Interviewer: The starting design is an antibody Fv: VH: QVQLQESGPGLVKPSQTLSLTCSFSGFSLKTKDIYLGWIRQPSGKGLEWLAYIDYDDEKLYNPSLKSRLTISKDTSKNQVSLKITSVTAADTAVYFCARDDGYGFAYWGQGTLVTVSS VL: DIQMTQSTSSLSASVGDRVTITCRASQRIFYFLAWYQQKPGKAVKLLIYYAKKLHSGVPSRFSGSGSGTDYTLTISSLQQEDFATYFCQQLATLLMTFGQGTKLEIK

Its target is ribosomal protein bS6 from Aquifex aeolicus: MRHYKTLRYYETVFAVKPTLSEEEMKKKFEQVKEFIKQKGGEILYEEDWGMRQLAYPIQKFNNARYFLVQFKTENPQLPNELDFQLKIDEDVIRWLNFQIKESEVKKNAQ

How does the antibody sit?

Designer: The model cannot place it reliably. All structures and binding effects here are computed, and experiments might show something different. HC and LC mark the antibody's heavy and light chain residues, numbered sequentially along each chain; unmarked residues are the target's. Each design is compared with the reference, the best so far.

Interviewer: What do LC Phe32Asp and LC Tyr50Pro do?

Designer: Neither original ring has assignable contacts. Predicted affinity decreases, and with the placement still uncertain, no contact explains why. The start remains the reference.

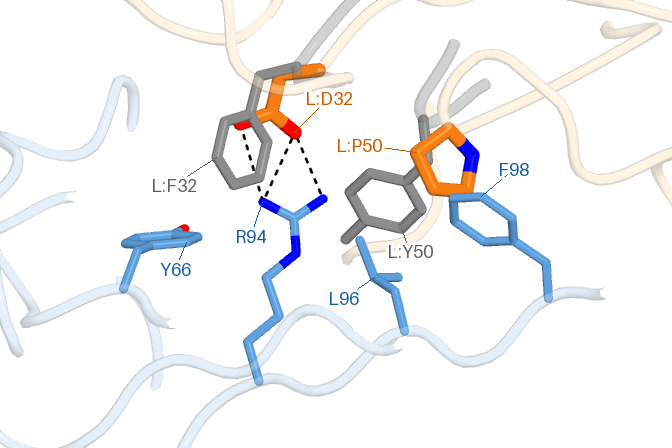
LC Phe32Asp and LC Tyr50Pro, old side chains gray and new orange, with target Tyr66, Arg94, Leu96 and Phe98 in blue. Each close-up shows one of several predicted models, with close polar atoms joined by dashes; the text follows the consensus of the predictions, so the two can differ.

Interviewer: And HC Tyr103Thr with LC Thr93Ser?

Designer: Again the old contacts are unknown. Predicted affinity is higher, making this the reference. The antibody now settles, although LC Ser93 only grazes Ala55 and HC Thr103 has no lasting partner, so the cause is unclear.

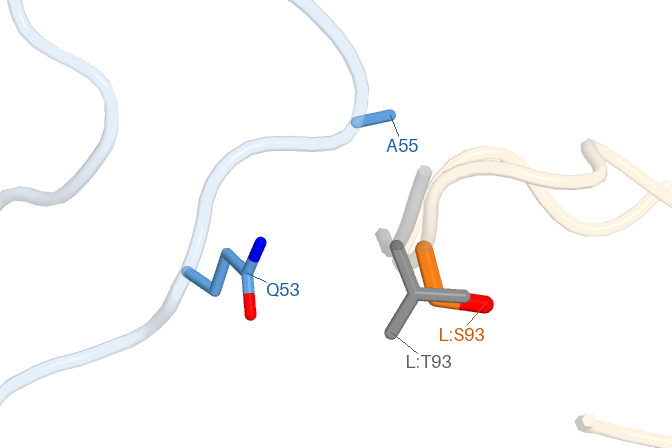
LC Thr93Ser with Gln53 and Ala55.

Interviewer: What about LC Ser93Trp, at that light contact with Ala55?

Designer: Predicted affinity increases, and the replacement stays. The tryptophan lies against Arg52 and Tyr66, its broad ring probably suiting their flat groups. The antibody shifts, moving LC Phe30 from Arg52 onto hydrophobic Val13 and Leu68.

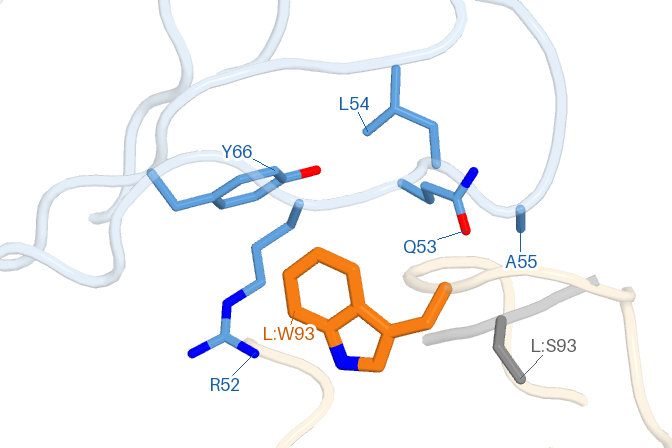
LC Ser93Trp with Arg52, Ala55 and Tyr66.

Interviewer: How about HC Tyr55Trp with LC Ala92Ile?

Designer: The tyrosine rests on Lys60, and the alanine shares a backbone hydrogen bond with Ala55. Predicted affinity is lower, so neither replacement stays. Both contacts survive, but LC Ile92 reaches Tyr66 while LC Trp93 loses it, suggesting competition for space.

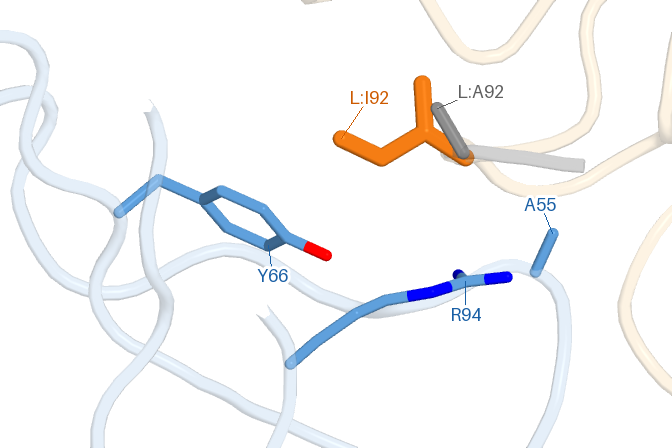
LC Ala92Ile with Ala55, Tyr66 and Arg94.

Interviewer: Take LC Phe30Asp, LC Ala92Gly and LC Leu95Ser together.

Designer: The phenylalanine covers Val13, Trp49 and Leu68, the alanine bonds to Ala55, and the leucine has no regular contact. Predicted affinity decreases; the reference stands. LC Asp30 keeps Trp49 and forms a salt bridge with Arg52, which may not repay the lost hydrophobic packing. The glycine keeps its backbone bond, and the serine brushes Ala55.

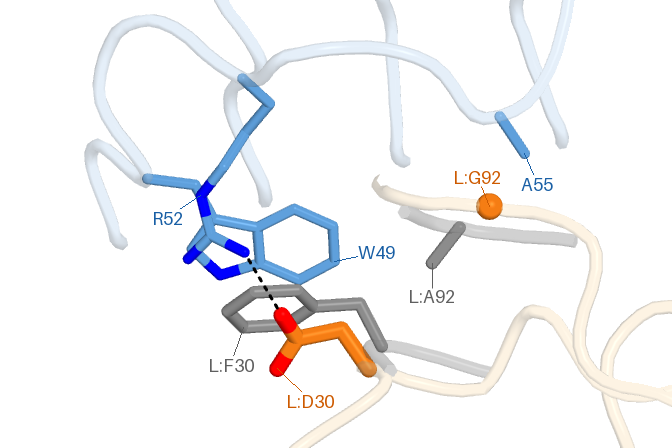
LC Phe30Asp and LC Ala92Gly with Trp49, Arg52 and Ala55, the old binder overlaid on the new pose.

Interviewer: What does LC Trp93Thr do, where the ring meets Arg52 and Tyr66?

Designer: Predicted affinity is lower, so tryptophan stays. Threonine only skims Ala55, and LC Phe30 leaves Val13 and Leu68. The tryptophan apparently helps position other residues too.

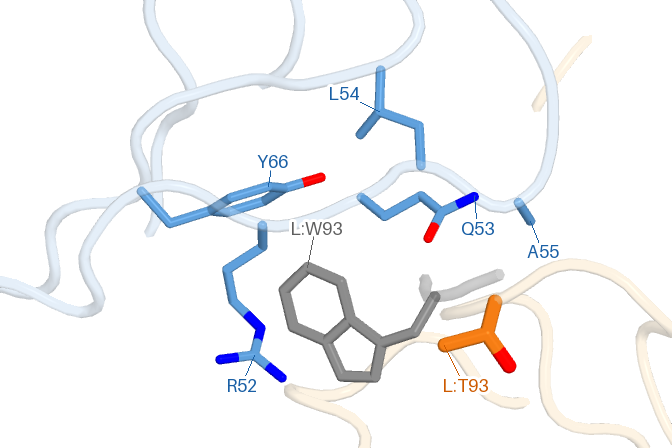
LC Trp93Thr with Arg52, Ala55 and Tyr66.

Interviewer: And HC Tyr52Val with LC Lys52Tyr?

Designer: The original tyrosine contacts Tyr56, and the lysine Phe98. Predicted affinity decreases sharply, and both replacements are dropped. No reliable placement remains. Losing the ring against Tyr56 may matter, but either change could be responsible.

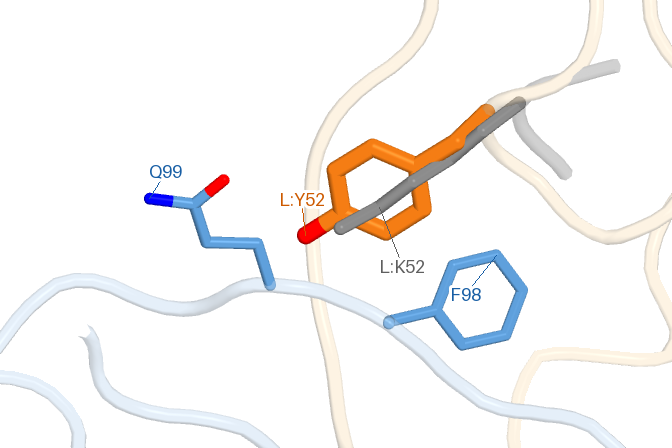
LC Lys52Tyr with Phe98 and Gln99.

Interviewer: What happens with LC Tyr31Val?

Designer: This tyrosine hydrogen-bonds to Glu11 and lies against it, Val13, Leu96 and Phe98. With valine, predicted affinity is far lower and the docking becomes uncertain. Valine probably lacks both the reach and the hydrogen bond this site needs.

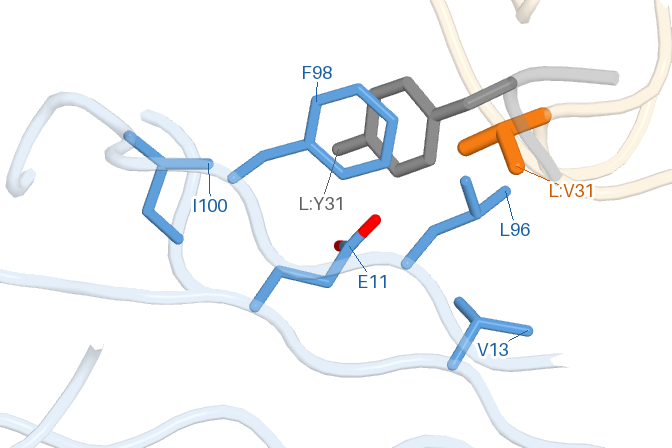
LC Tyr31Val with Glu11, Val13, Leu96 and Phe98.

Interviewer: And LC Tyr31His, from those same contacts?

Designer: Predicted affinity is again far lower, with no settled position, so tyrosine stays. Histidine is aromatic and can donate a hydrogen bond, but may be too short to reach Glu11.

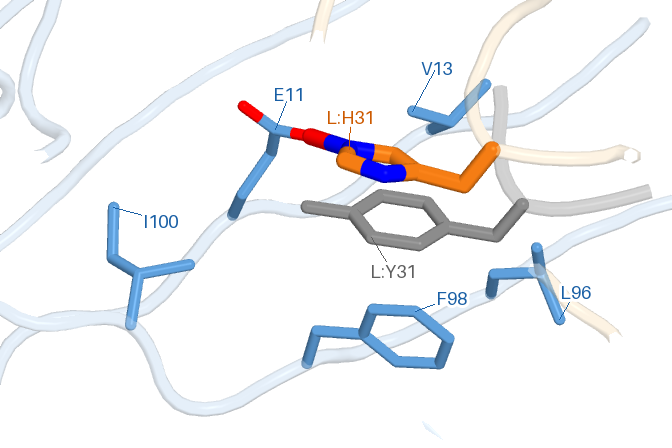
LC Tyr31His with Glu11, Val13, Leu96 and Phe98.

Interviewer: What about LC Leu91His?

Designer: The leucine touches Tyr56, and its backbone bonds to Arg94. Predicted affinity increases slightly, giving a new reference. Histidine preserves both contacts and adds hydrogen bonds to Tyr56 and Arg94, likely suiting their polar ends better.

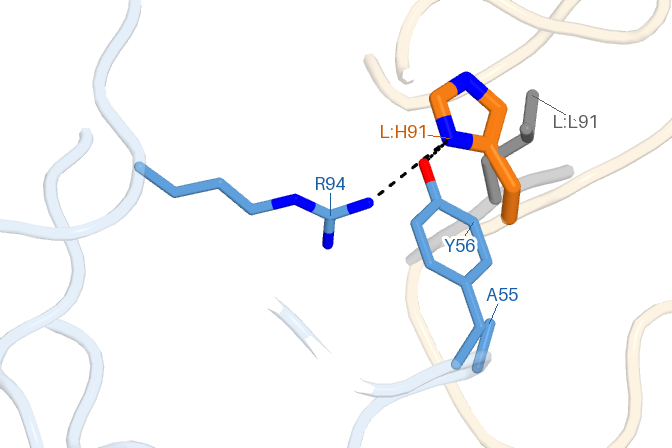
LC Leu91His with Ala55, Tyr56 and Arg94.

Interviewer: How do LC Phe32Gln and LC Tyr50Leu fare?

Designer: The phenylalanine lies across Tyr66, Arg94 and Leu96, and the tyrosine meets Leu96. Predicted affinity is essentially unchanged, so the reference holds. Glutamine hydrogen-bonds to Tyr66 and Arg94 while leucine keeps Leu96; polar bonds may roughly offset lost packing.

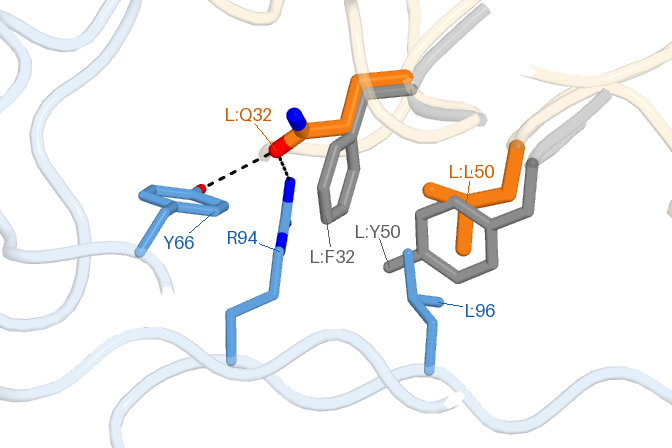
LC Phe32Gln and LC Tyr50Leu with Tyr66, Arg94 and Leu96.

Interviewer: And LC Tyr31Leu with LC Met96Asp?

Designer: The tyrosine engages Glu11 and Phe98, and the methionine Tyr56. Predicted affinity decreases steeply, leaving no dependable pose, and the pair is discarded. Leucine cannot bond to Glu11, and a charge beside Tyr56 may be costly, but the effects are not separated.

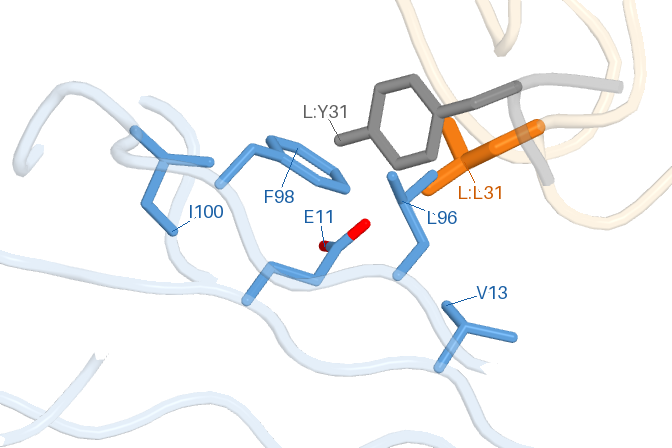
LC Tyr31Leu with Glu11, Val13, Leu96 and Phe98.

Interviewer: Consider LC Ala92Gly, at the bond to Ala55, with LC Trp93Ser, against Arg52 and Tyr66.

Designer: Predicted affinity is lower, and neither is kept. Serine bonds to the Gln53 backbone, but the ring packing and the Ala55 bond disappear, plausibly leaving a looser loop.

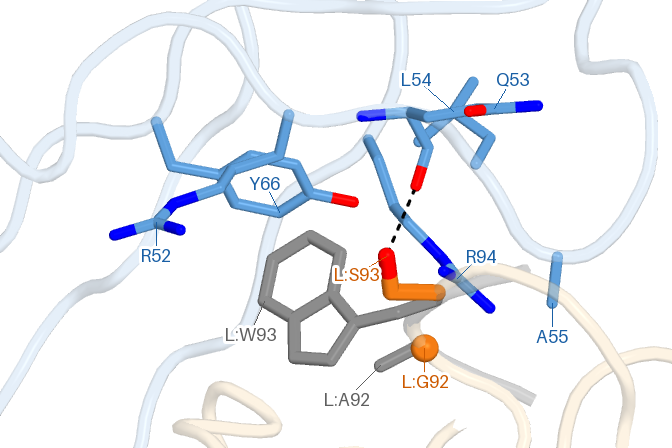
LC Ala92Gly and LC Trp93Ser with Arg52, Gln53, Ala55 and Tyr66.

Interviewer: What about LC Trp93Tyr, at that same Arg52 and Tyr66 site?

Designer: Predicted affinity is far lower, and the antibody has no trustworthy placement. An aromatic ring alone seems insufficient, though contacts cannot explain why tyrosine fares worse than threonine.

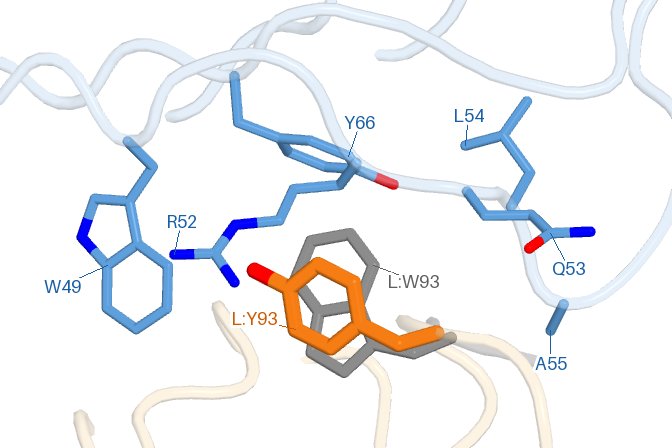
LC Trp93Tyr with Trp49, Arg52 and Tyr66.

Interviewer: And HC Tyr35Leu, LC Phe30His and LC Lys52Arg?

Designer: The tyrosine grazes Pro57, the phenylalanine covers Val13, Trp49 and Leu68, and the lysine meets Phe98. Predicted affinity decreases, leaving the reference unchanged. Leucine reaches Tyr56 and arginine keeps Phe98. Histidine bonds to Glu11 but gives up Leu68, and LC His91 loses its Tyr56 bond. Those losses may outweigh the gains.

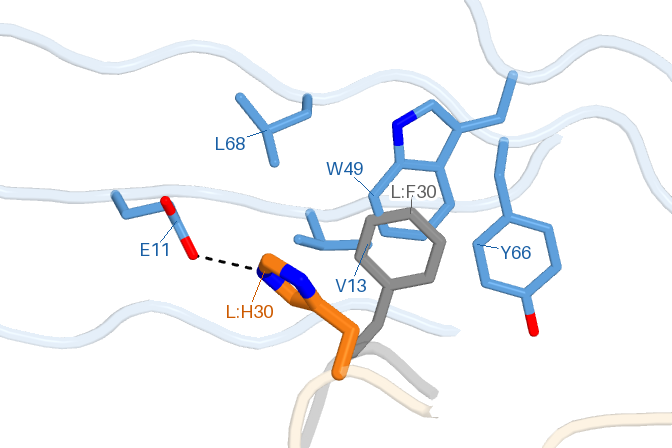
LC Phe30His with Glu11, Val13, Trp49 and Leu68.

Interviewer: What does LC Trp93Asp do, in place of the ring on Arg52 and Tyr66?

Designer: Predicted affinity decreases greatly and the pose is unresolved, so tryptophan remains. A negative charge near Arg52 apparently cannot substitute for its broad surface.

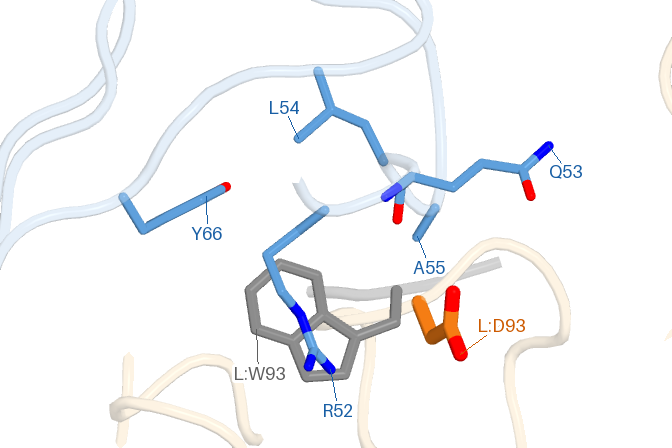
LC Trp93Asp with Arg52, Ala55 and Tyr66.

Interviewer: How about HC Lys30Thr, HC Asp100Asn and LC Lys52Arg?

Designer: HC Lys30 has no persistent partner, HC Asp100 brushes Tyr56, and LC Lys52 rests on Phe98. Predicted affinity is higher, and all three carry forward. Arginine keeps Phe98 and adds a hydrogen bond to the Gln99 backbone, while the other two gain no contacts. That bond may help, but no design isolates it.

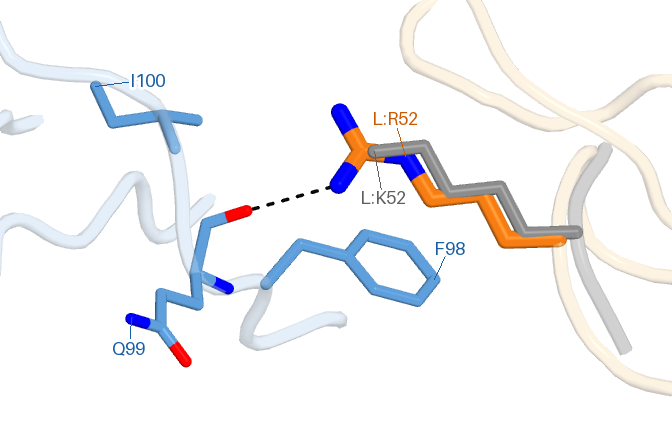
LC Lys52Arg with Phe98, Gln99 and Ile100.

Interviewer: And HC Asp54Gln with HC Leu60Gln?

Designer: The aspartate forms a salt bridge with Lys60, and the leucine skims Ala55 and Tyr56. Predicted affinity increases slightly, so both replacements stay. HC Gln54 only grazes Pro57 and Lys60, HC Gln60 has no stable contact, and HC Tyr35 settles onto Pro57. These contacts do not clearly explain the gain.

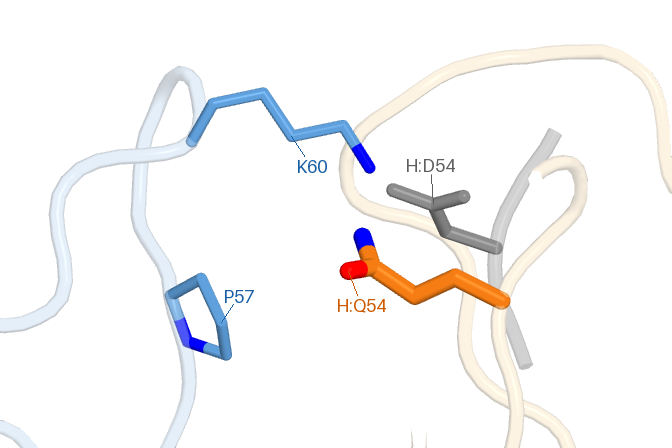
HC Asp54Gln with Pro57 and Lys60.

Interviewer: What about LC Tyr50Trp with LC Leu94Tyr?

Designer: The tyrosine touches Leu96; the leucine lies against Gln53, their backbones hydrogen-bonded. Predicted affinity is slightly higher, and both are kept. The new residues retain those contacts, though LC Tyr31 loses Leu96 and LC Phe32 loses Tyr66. Larger side chains may cover the same partners more fully.

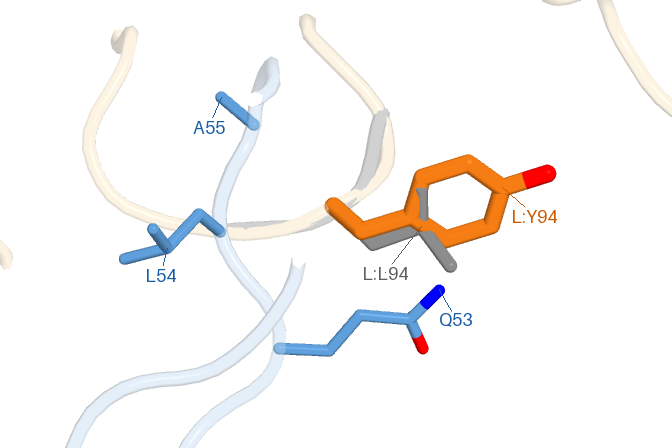
LC Leu94Tyr with Gln53, Leu54 and Ala55.

Interviewer: Which design is best overall?

Designer: That one, with a confidently modelled interface and far higher predicted affinity than the start. It carries HC Lys30Thr, HC Asp54Gln, HC Leu60Gln, HC Asp100Asn, HC Tyr103Thr, LC Tyr50Trp, LC Lys52Arg, LC Leu91His, LC Thr93Trp and LC Leu94Tyr: VH: QVQLQESGPGLVKPSQTLSLTCSFSGFSLTTKDIYLGWIRQPSGKGLEWLAYIQYDDEKQYNPSLKSRLTISKDTSKNQVSLKITSVTAADTAVYFCARNDGTGFAYWGQGTLVTVSS VL: DIQMTQSTSSLSASVGDRVTITCRASQRIFYFLAWYQQKPGKAVKLLIYWARKLHSGVPSRFSGSGSGTDYTLTISSLQQEDFATYFCQQHAWYLMTFGQGTKLEIK

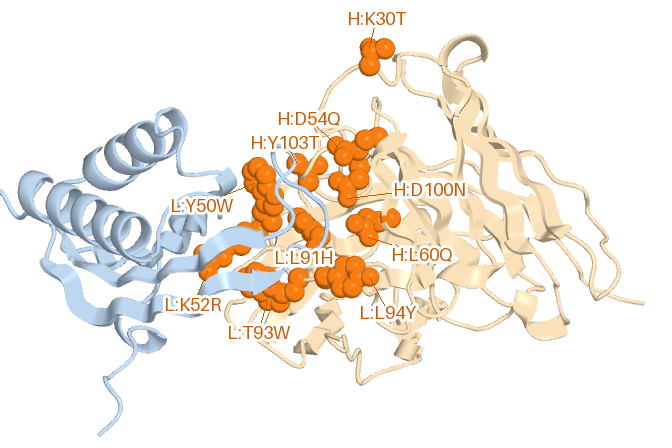
The final complex, target pale blue and binder pale orange, with side chains that differ from the start as orange spheres.

Interviewer: So what does this target want from a binder?

Designer: The predictions favor aromatic side chains across its strands. The clearest cases are LC Trp93 on Arg52 and Tyr66, and LC Tyr31 touching Phe98 while bonding to Glu11. LC Phe30 over Val13, Trp49 and Leu68 also looks valuable, though its evidence comes from combined replacements.

Around these rings, they favor hydrogen bonds: LC His91 to Tyr56 and Arg94, the backbones of LC Ala92 and LC Tyr94 to Ala55 and Gln53, and possibly LC Arg52 to Gln99. Along the target's loop, HC Tyr35 and HC Tyr52 cover Tyr56 and Pro57, while HC Asp56 pairs with Lys60. LC positions 32 and 50 appear more tolerant.

They disfavor shrinking the key rings, even to other aromatics, trading them for charges, and probably crowding LC position 92. A new polar contact seldom appears to repay the loss of a well-seated ring.